The target is a DUF6673 family protein from Ruminococcus gnavus, possibly a single domain of it. The site is a largely helical surface, with greasy side chains bordered by polar residues and a loop. The binder is a 92-residue minibinder. All structures and binding effects here are model predictions, not experimental findings.

Target sequence: DLENPELKERYGAELEKMKHVSEELPEGTALEQNKFLCGRVKQMFDAVFGKGTGDRVCGRGNDLLTCMAVYEQLITEQIRQDNQYNEIMGRLKMLSMENAPVEK

Starting binder: EDEVEEALTIFLRLLILLGDRAKRKVIKFIKKEAKEGKIEEKDAKELIKLLAKKEIDIEKSLNKLKKLVKKYNDEGGVSDFYIAVIAVALSL

The predicted pose of the binder on its target:
């Protein structure tokens, strides 16, 4: 649920950090890189939703596919909520215009 | 295999969802990989052509990506291209 303003601010800050993940990917084995990527996804969930959230949604291991799938779900839900908010605000604006008294 | 296909599908869905900024970032990534010799320029140009379209053909793009993952993974047993694609997907 991304409707909370403080949570949405944390979400935005964490997404900004994620934009650098590809540049920060360490040299190493596929296993080490997998661990890095899974860790960053979990760190994002923890920072946004609270300690332990990353392990709850991604699992405790380094399942990159699962981490990627839950990451996609979060991004998709954020966009869905933004669209819903914009639709609601548009309806409220239309209702305001319909109920506004005629200017003198 | 099935896991690779699922990850690449997620990559493509995120790319489509996140629009022009994501496309520019992915194109930059592909160009960088070719410049560094990690993929052939021919492959980079073909992939860019597919992914730069206004409406991405998911099936064609997925098939090309799967071919490239196979092409660049079996040498030395390292999945460098696959992991790099996932890292970029998480950075969009």
């Amino acid at each position: 649920d991304l409707e909370n303003p403080e949570l949405k601010e944390r979400y935005g800050a964490e997404l900004e950090k994620m934009k650098h993940v590809s540049e920060e990917l360490p040299e190493g084995t596929a296993l080490e890189q997998n661990k890095f990527l899974c860790g960053r996804v979990k760190q994002m969930f923890d920072a946004v939703f609270g300690k332990g959230t990353g392990d709850r949604v991604c699992g405790r291991g380094n399942d990159l596919l699962t981490c990627m799938a839950v990451y996609e779900q979060l991004i998709t839900e954020q966009i869905r909520q933004d669209n819903q908010y914009n639709e609601i605000m548009g309806r409220l604006k239309m209702l305001s215009m319909e109920n506004a008294p005629v200017e003198k | 295999e099935d896991e690779v296909e699922e990850a690449l599908t997620i990559f493509l869905r995120l790319l489509i969802l996140l629009g022009d900024r994501a496309k520019r970032k992915v194109i930059k990534f592909i160009k960088k990989e070719a410049k560094e010799g990690k993929i052939e320029e021919k492959d980079a140009k073909e992939l860019i052509k597919l992914l730069a379209k206004k409406e991405i053909d998911i099936e064609k793009s997925l098939n090309k990506l799967k071919k490239l993952v196979k092409k660049y993974n079996d040498e030395g047993g390292v999945s460098d291209f696959y992991i790099a694609v996932i890292a970029v997907a998480l950075s969009l």

Every design mutates the incumbent, the best binder so far. At the start, the binder's first helix lies along the target from Leu65 to Ile79, while its fifth reaches target Ser22, Leu37 and Tyr71.

Would a design with glutamate 3 to valine and serine 91 to threonine outcompete the incumbent?

Prediction: No, it would plausibly lose by far, and no reliable pose emerges. Binder Glu3 normally rests on target Leu65, while binder Ser91 hydrogen-bonds to the backbone of target Met18 and Ser22. Threonine's extra methyl may crowd that spot, though either mutation could be responsible.

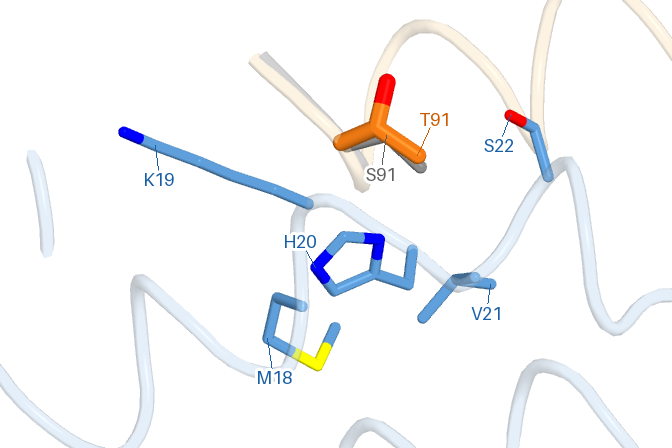
Serine 91 to threonine beside target Met18 to Ser22, with the old side chain gray, the new orange and target residues blue. Here and below, any dashes link polar atoms that lie close in one sampled model; the text goes by what most predictions agree on, which may be fewer bonds.

What, in short, is the binding consequence of alanine 7 to asparagine with isoleucine 83 to tyrosine?

Prediction: Enhanced binding. In the first helix, Asn7 packs against target Leu65 and Met68, which alanine only grazes. In the fifth, Tyr83 extends isoleucine's contact with target Gln33 to Ala30, Asn34, Leu37 and Leu64. A ring with a hydroxyl plausibly suits this partly greasy, partly polar patch. The credit cannot be divided, and both mutations enter the incumbent.

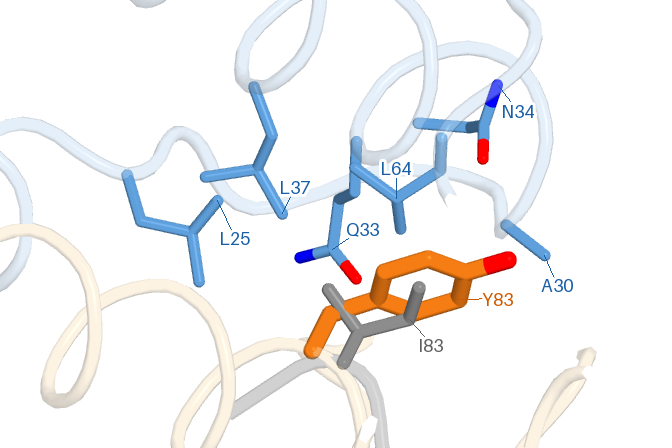
Isoleucine 83 to tyrosine among target Ala30, Gln33, Asn34, Leu37 and Leu64.

Do isoleucine 10 to lysine, leucine 17 to asparagine, serine 79 to threonine and alanine 87 to histidine compromise recognition?

Prediction: Yes, severely, leaving no dependable pose. In the incumbent, Ile10 covers target Met68, Ala69 and Glu72, and Leu17 covers target Ile75, Thr76 and Ile79. Polar replacements probably suit these patches poorly, and histidine may crowd alanine's place against target Val21, Ser22 and Leu25.

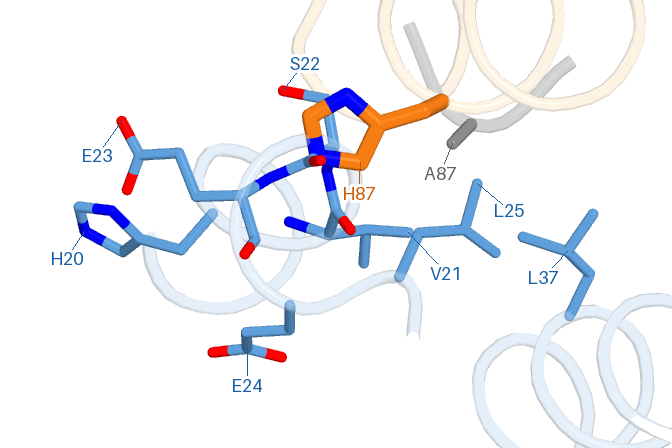
Alanine 87 to histidine, overlaid on the earlier pose, near target Val21, Ser22 and Leu25.

Do glutamate 3 to alanine, leucine 17 to lysine, serine 79 to glutamate and tyrosine 83 to isoleucine favour or disfavour binding?

Prediction: They strongly disfavour it. Binder Ile83 reaches only target Leu25 and Gln33, and Ala3 nearly lets go of target Leu65. Binder Glu79 trades a hydrogen bond to target Gln33 for contact with Ala30. Binder Lys17 gains a salt bridge to target Glu72 but leaves Ile75, so the new charge pair apparently cannot offset the combined losses.

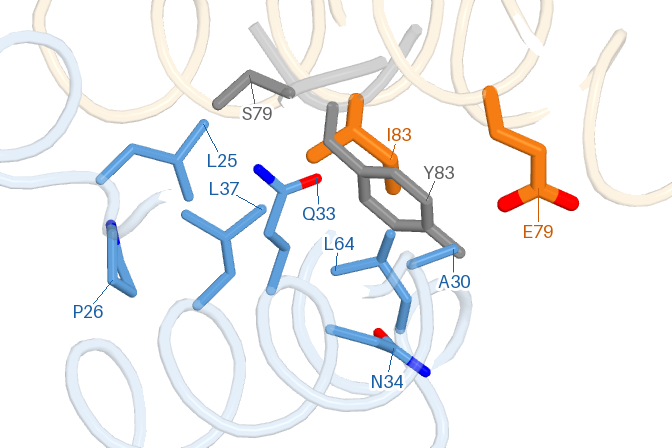
Tyrosine 83 to isoleucine and serine 79 to glutamate near target Leu25, Ala30 and Gln33.

May I ask whether glutamate 6 to isoleucine, arginine 13 to tyrosine, glycine 77 to serine and aspartate 80 to tyrosine are bad news for binding?

Prediction: Yes, very bad news. Binder Tyr13 loses arginine's salt bridge and packing with target Glu72, and Ser77 loses glycine's backbone hydrogen bond to target Gly28. Those losses seem the likeliest causes, since binder Ile6 still meets target Leu65 and Tyr80, like aspartate, only brushes the surface.

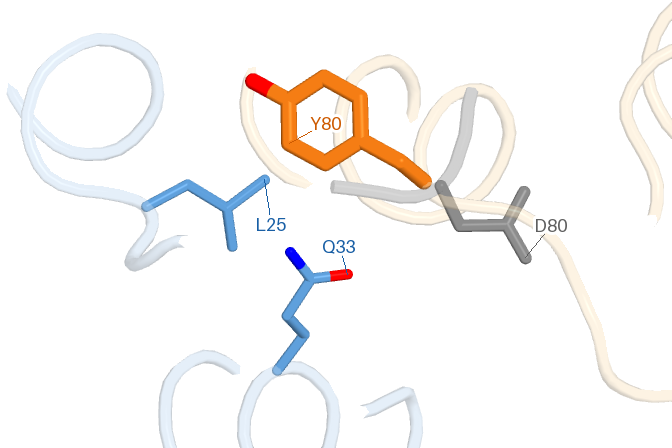
Aspartate 80 to tyrosine near target Leu25 and Gln33.

Would leucine 14 to tryptophan, glycine 77 to serine, valine 78 to isoleucine and leucine 90 to serine beat the incumbent?

Prediction: No, they would plausibly fall far behind, with no trustworthy pose. Binder Leu90 normally fills a pocket of target Met18, Val21, Leu37, Val41, Met68 and Tyr71, which small, polar serine probably leaves hollow. Tryptophan may also overfill binder Leu14's place against target Tyr71, Glu72 and Ile75.

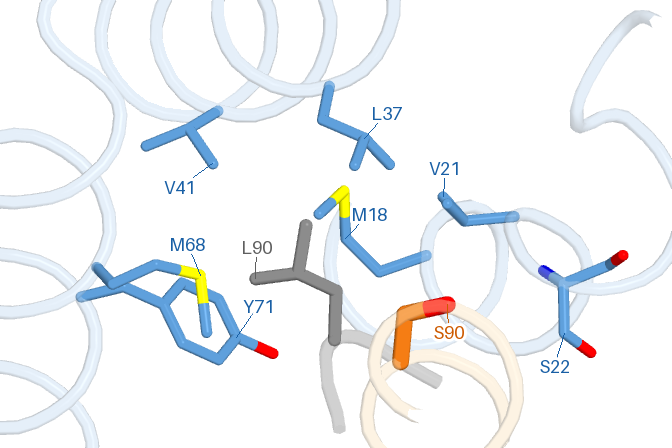
Leucine 90 to serine, overlaid on the earlier pose, among target Met18, Leu37, Val41 and Tyr71.

What happens to binding with isoleucine 10 to valine, leucine 18 to alanine, alanine 84 to isoleucine and alanine 87 to tyrosine?

Prediction: Greatly reduced binding. The shorter Val10 keeps target Glu72 but loses Met68 and Ala69. Binder Tyr87 reaches out to target Pro26, Phe36 and Leu37, yet both it and binder Leu90 lose target Val21, suggesting that the ring disturbs the helix's seating. Binder positions 18 and 84 have little contact before or after.

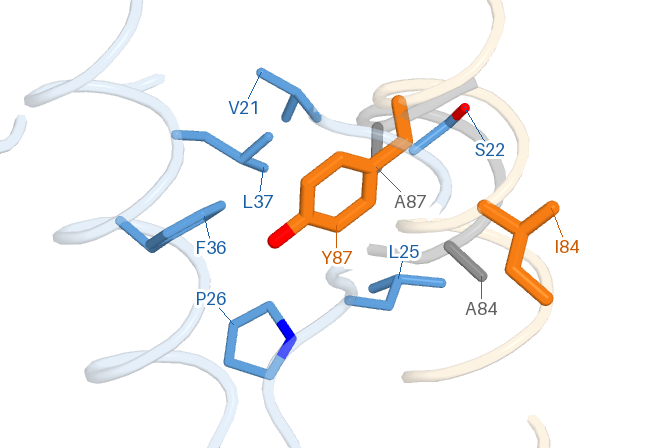
Alanine 87 to tyrosine and alanine 84 to isoleucine near target Ser22, Leu25, Pro26 and Phe36.

Is recognition compromised by glutamate 3 to glutamine, asparagine 7 to alanine, tyrosine 83 to isoleucine and leucine 90 to phenylalanine?

Prediction: Yes, badly. Binder Gln3 keeps target Leu65, but reverting positions 7 and 83 surrenders the packing gained there. Binder Phe90 adds target Leu64 and Cys67 while losing Val21. The reversions may explain much of the drop, though the ring could contribute.

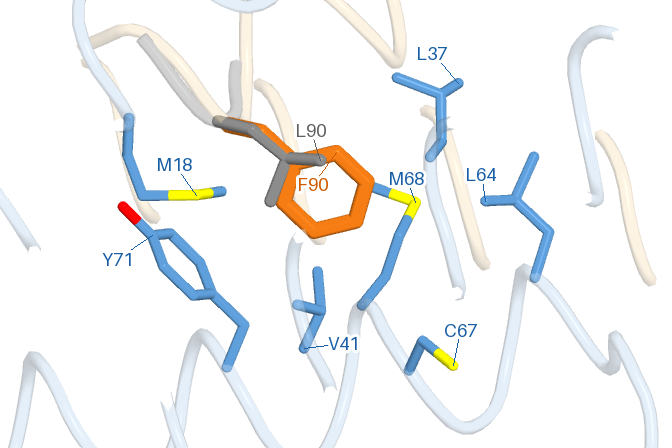
Leucine 90 to phenylalanine among target Leu37, Leu64, Cys67 and Met68.

Does leucine 14 to arginine with leucine 90 to tyrosine favour or disfavour binding?

Prediction: The pair heavily disfavours it. Binder Arg14 retains target Ile75 but loses Tyr71 and Glu72, forming no salt bridge. Binder Tyr90 keeps leucine's pocket contacts and adds a hydrogen bond to the backbone of target Leu37. Placing a charge and a bulky polar ring in greasy surroundings may cost more than that bond repays.

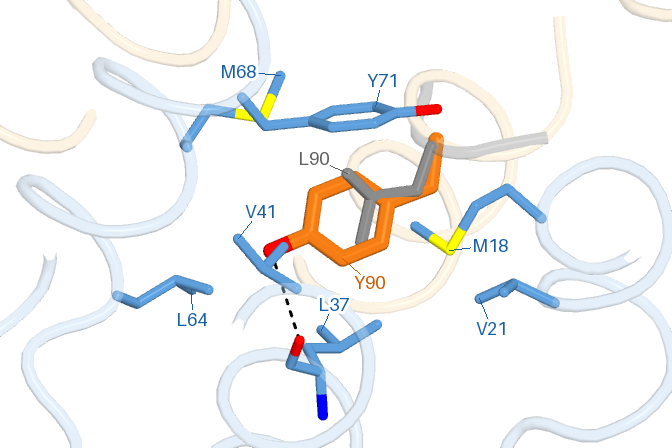
Leucine 90 to tyrosine among target Val21, Leu37, Val41 and Tyr71.

Are glutamate 1 to asparagine, valine 78 to asparagine, aspartate 80 to asparagine and valine 88 to glutamate bad news for binding?

Prediction: No, they are good news. In the binder's loop, Asn78 packs against target Glu27, where valine only skims Gly28. Binder Glu88 turns a faint touch on target Ser22 into a hydrogen bond. Binder Asn1 stays clear and Asn80 marginal, while Lys25 and Ser79 lose hydrogen bonds. Polar groups may suit this rim, but no mutation is isolated. All four join the incumbent.

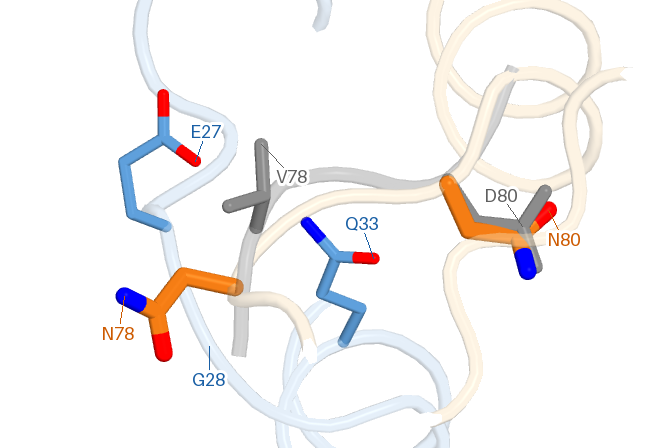
Valine 78 and aspartate 80, each to asparagine, near target Glu27, Gly28 and Gln33.

Would glycine 76 to aspartate, serine 79 to isoleucine, isoleucine 86 to valine and glutamate 88 to methionine outcompete the new incumbent?

Prediction: Plausibly not; the two look evenly matched, so the incumbent stays. Binder Val86 preserves packing on target Leu37, Leu64 and Met68, while Asp76 and Ile79 make no lasting contact. Binder Met88 gives up the hydrogen bond to target Ser22, which therefore seems dispensable.

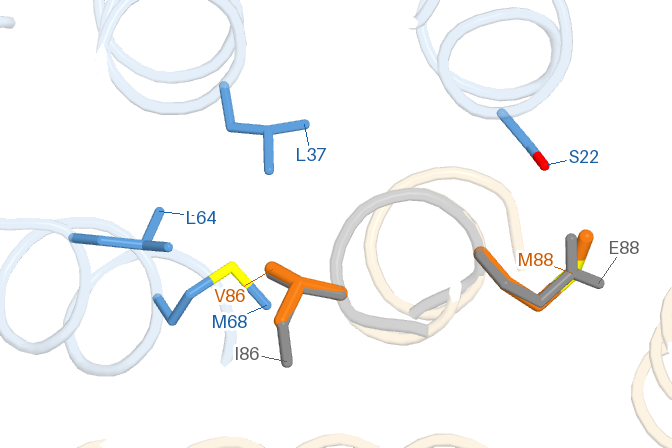
Isoleucine 86 to valine and glutamate 88 to methionine near target Ser22, Leu37, Leu64 and Met68.

What is the binding consequence of isoleucine 10 to histidine, glycine 77 to leucine, serine 79 to histidine and alanine 87 to isoleucine?

Prediction: Sharply reduced binding. Binder His10 keeps isoleucine's partners and Ile87 adds target Leu37, but the loop mutations lose their faint contacts. Binder Arg13 also loses its salt bridge, and Leu90 slips off target Val21. The new side chains may be upsetting their neighbours' fit.

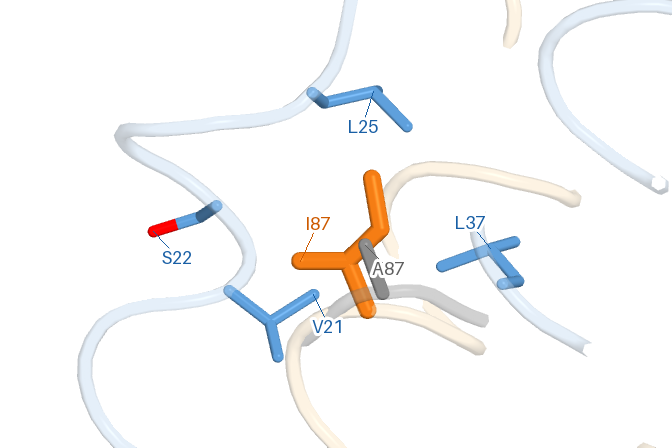
Alanine 87 to isoleucine among target Val21, Ser22, Leu25 and Leu37.

Does glutamate 6 to leucine with asparagine 78 to threonine compromise recognition?

Prediction: No, recognition is essentially unaffected, and the incumbent remains. Binder Leu6 rests on target Leu65 as glutamate does, and Thr78 shifts contact from target Glu27 to Gly28. Both positions appear to tolerate some variety.

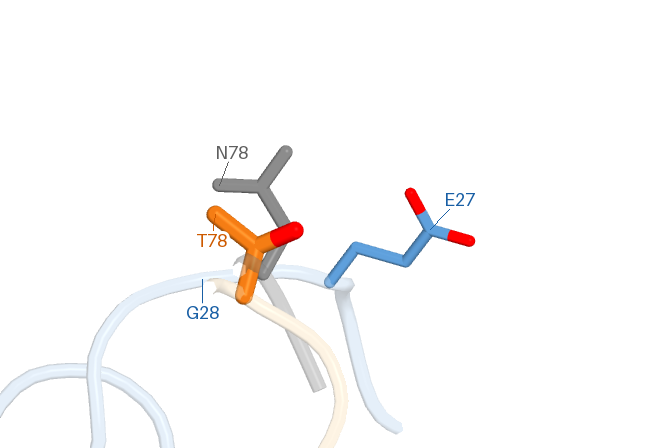
Asparagine 78 to threonine beside target Glu27 and Gly28.

Does leucine 18 to phenylalanine with leucine 90 to phenylalanine favour or disfavour binding?

Prediction: The pair disfavours it. Binder Phe18 firms up a glancing contact with target Ile75, and Phe90 keeps leucine's partners while adding target Leu64. The contacts do not explain the decline, although rigid rings may fit with some strain.

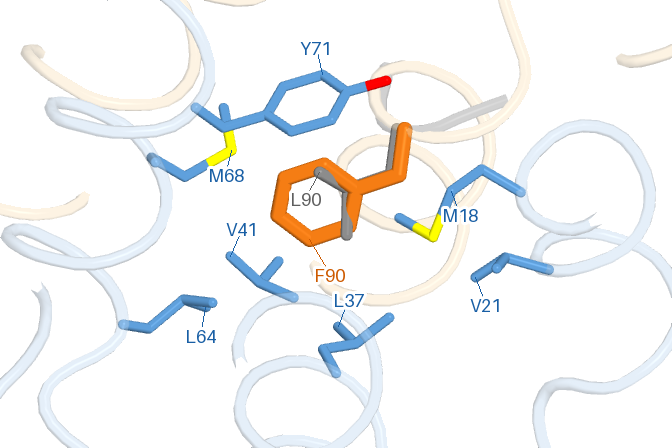
Leucine 90 to phenylalanine among target Val21, Leu37, Leu64 and Tyr71.

May I ask whether asparagine 7 to aspartate with arginine 13 to tyrosine is bad news for binding?

Prediction: Yes, seriously so. Binder Asp7 leaves target Leu65 and Met68, and Tyr13 again abandons target Glu72. Further away, binder Ser91 loses hydrogen bonds to the target backbone. A charge beside greasy residues and a missing salt bridge could each unsettle the pose.

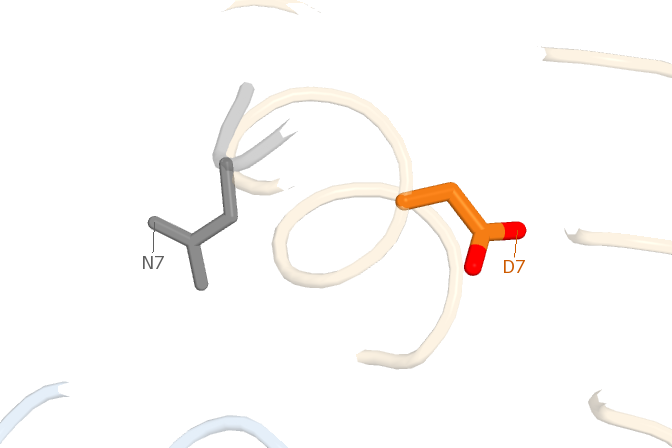
Asparagine 7 to aspartate, with the old binder overlaid on the new pose and no target residue close enough to draw.

Would asparagine 7 to phenylalanine, isoleucine 10 to valine, asparagine 78 to threonine and serine 91 to tryptophan outcompete the incumbent?

Prediction: No, they would plausibly lose heavily, and no convincing pose forms. Tryptophan lacks the hydroxyl with which binder Ser91 can bond to the backbone of target Met18, Val21 and Ser22, and probably needs too much room. Binder Phe7 and Val10 may also spoil packing around target Met68, whereas Thr78 is tolerated in an earlier design.

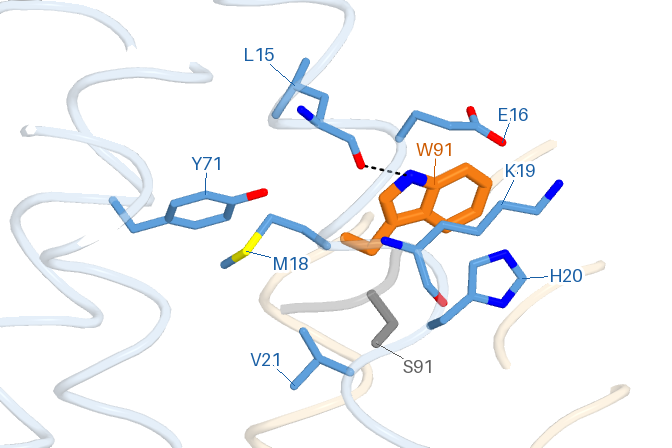
Serine 91 to tryptophan near target Met18, Lys19, Val21 and Tyr71.

The best design overall carries Asn1, Asn7, Asn78, Asn80, Tyr83 and Glu88. It is predicted to bind far better than the starting binder, with a confidently modelled interface.

Final binder: NDEVEENLTIFLRLLILLGDRAKRKVIKFIKKEAKEGKIEEKDAKELIKLLAKKEIDIEKSLNKLKKLVKKYNDEGGNSNFYYAVIAEALSL

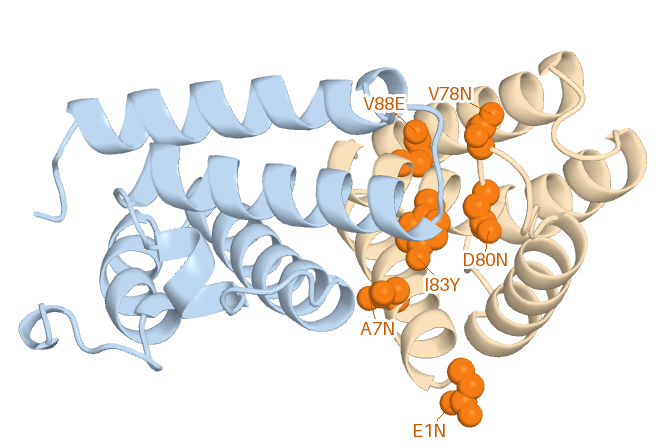
The final complex, with the target pale blue, the binder pale orange and side chains that differ from the start as orange spheres.

The predictions favour a binder that grips with two helices, though grouped mutations make each preference an inference. On the first helix, they favour aliphatic Ile10, Leu14 and Leu17 along the target from Met68 to Ile79, neutral Asn7 against target Leu65 and Met68, and Arg13 paired with target Glu72. On the fifth, they favour Tyr83 across the patch around target Gln33, an aliphatic residue at 86, small Ala87, Leu90 in the greasy pocket, and Ser91 against the target backbone. Binder positions 6, 78 and 88 look more forgiving. The predictions argue against charges on the greasy contacts, extra bulk at 87 or 91, replacing Arg13 with tyrosine, and swapping Leu90 for a ring or a small polar residue.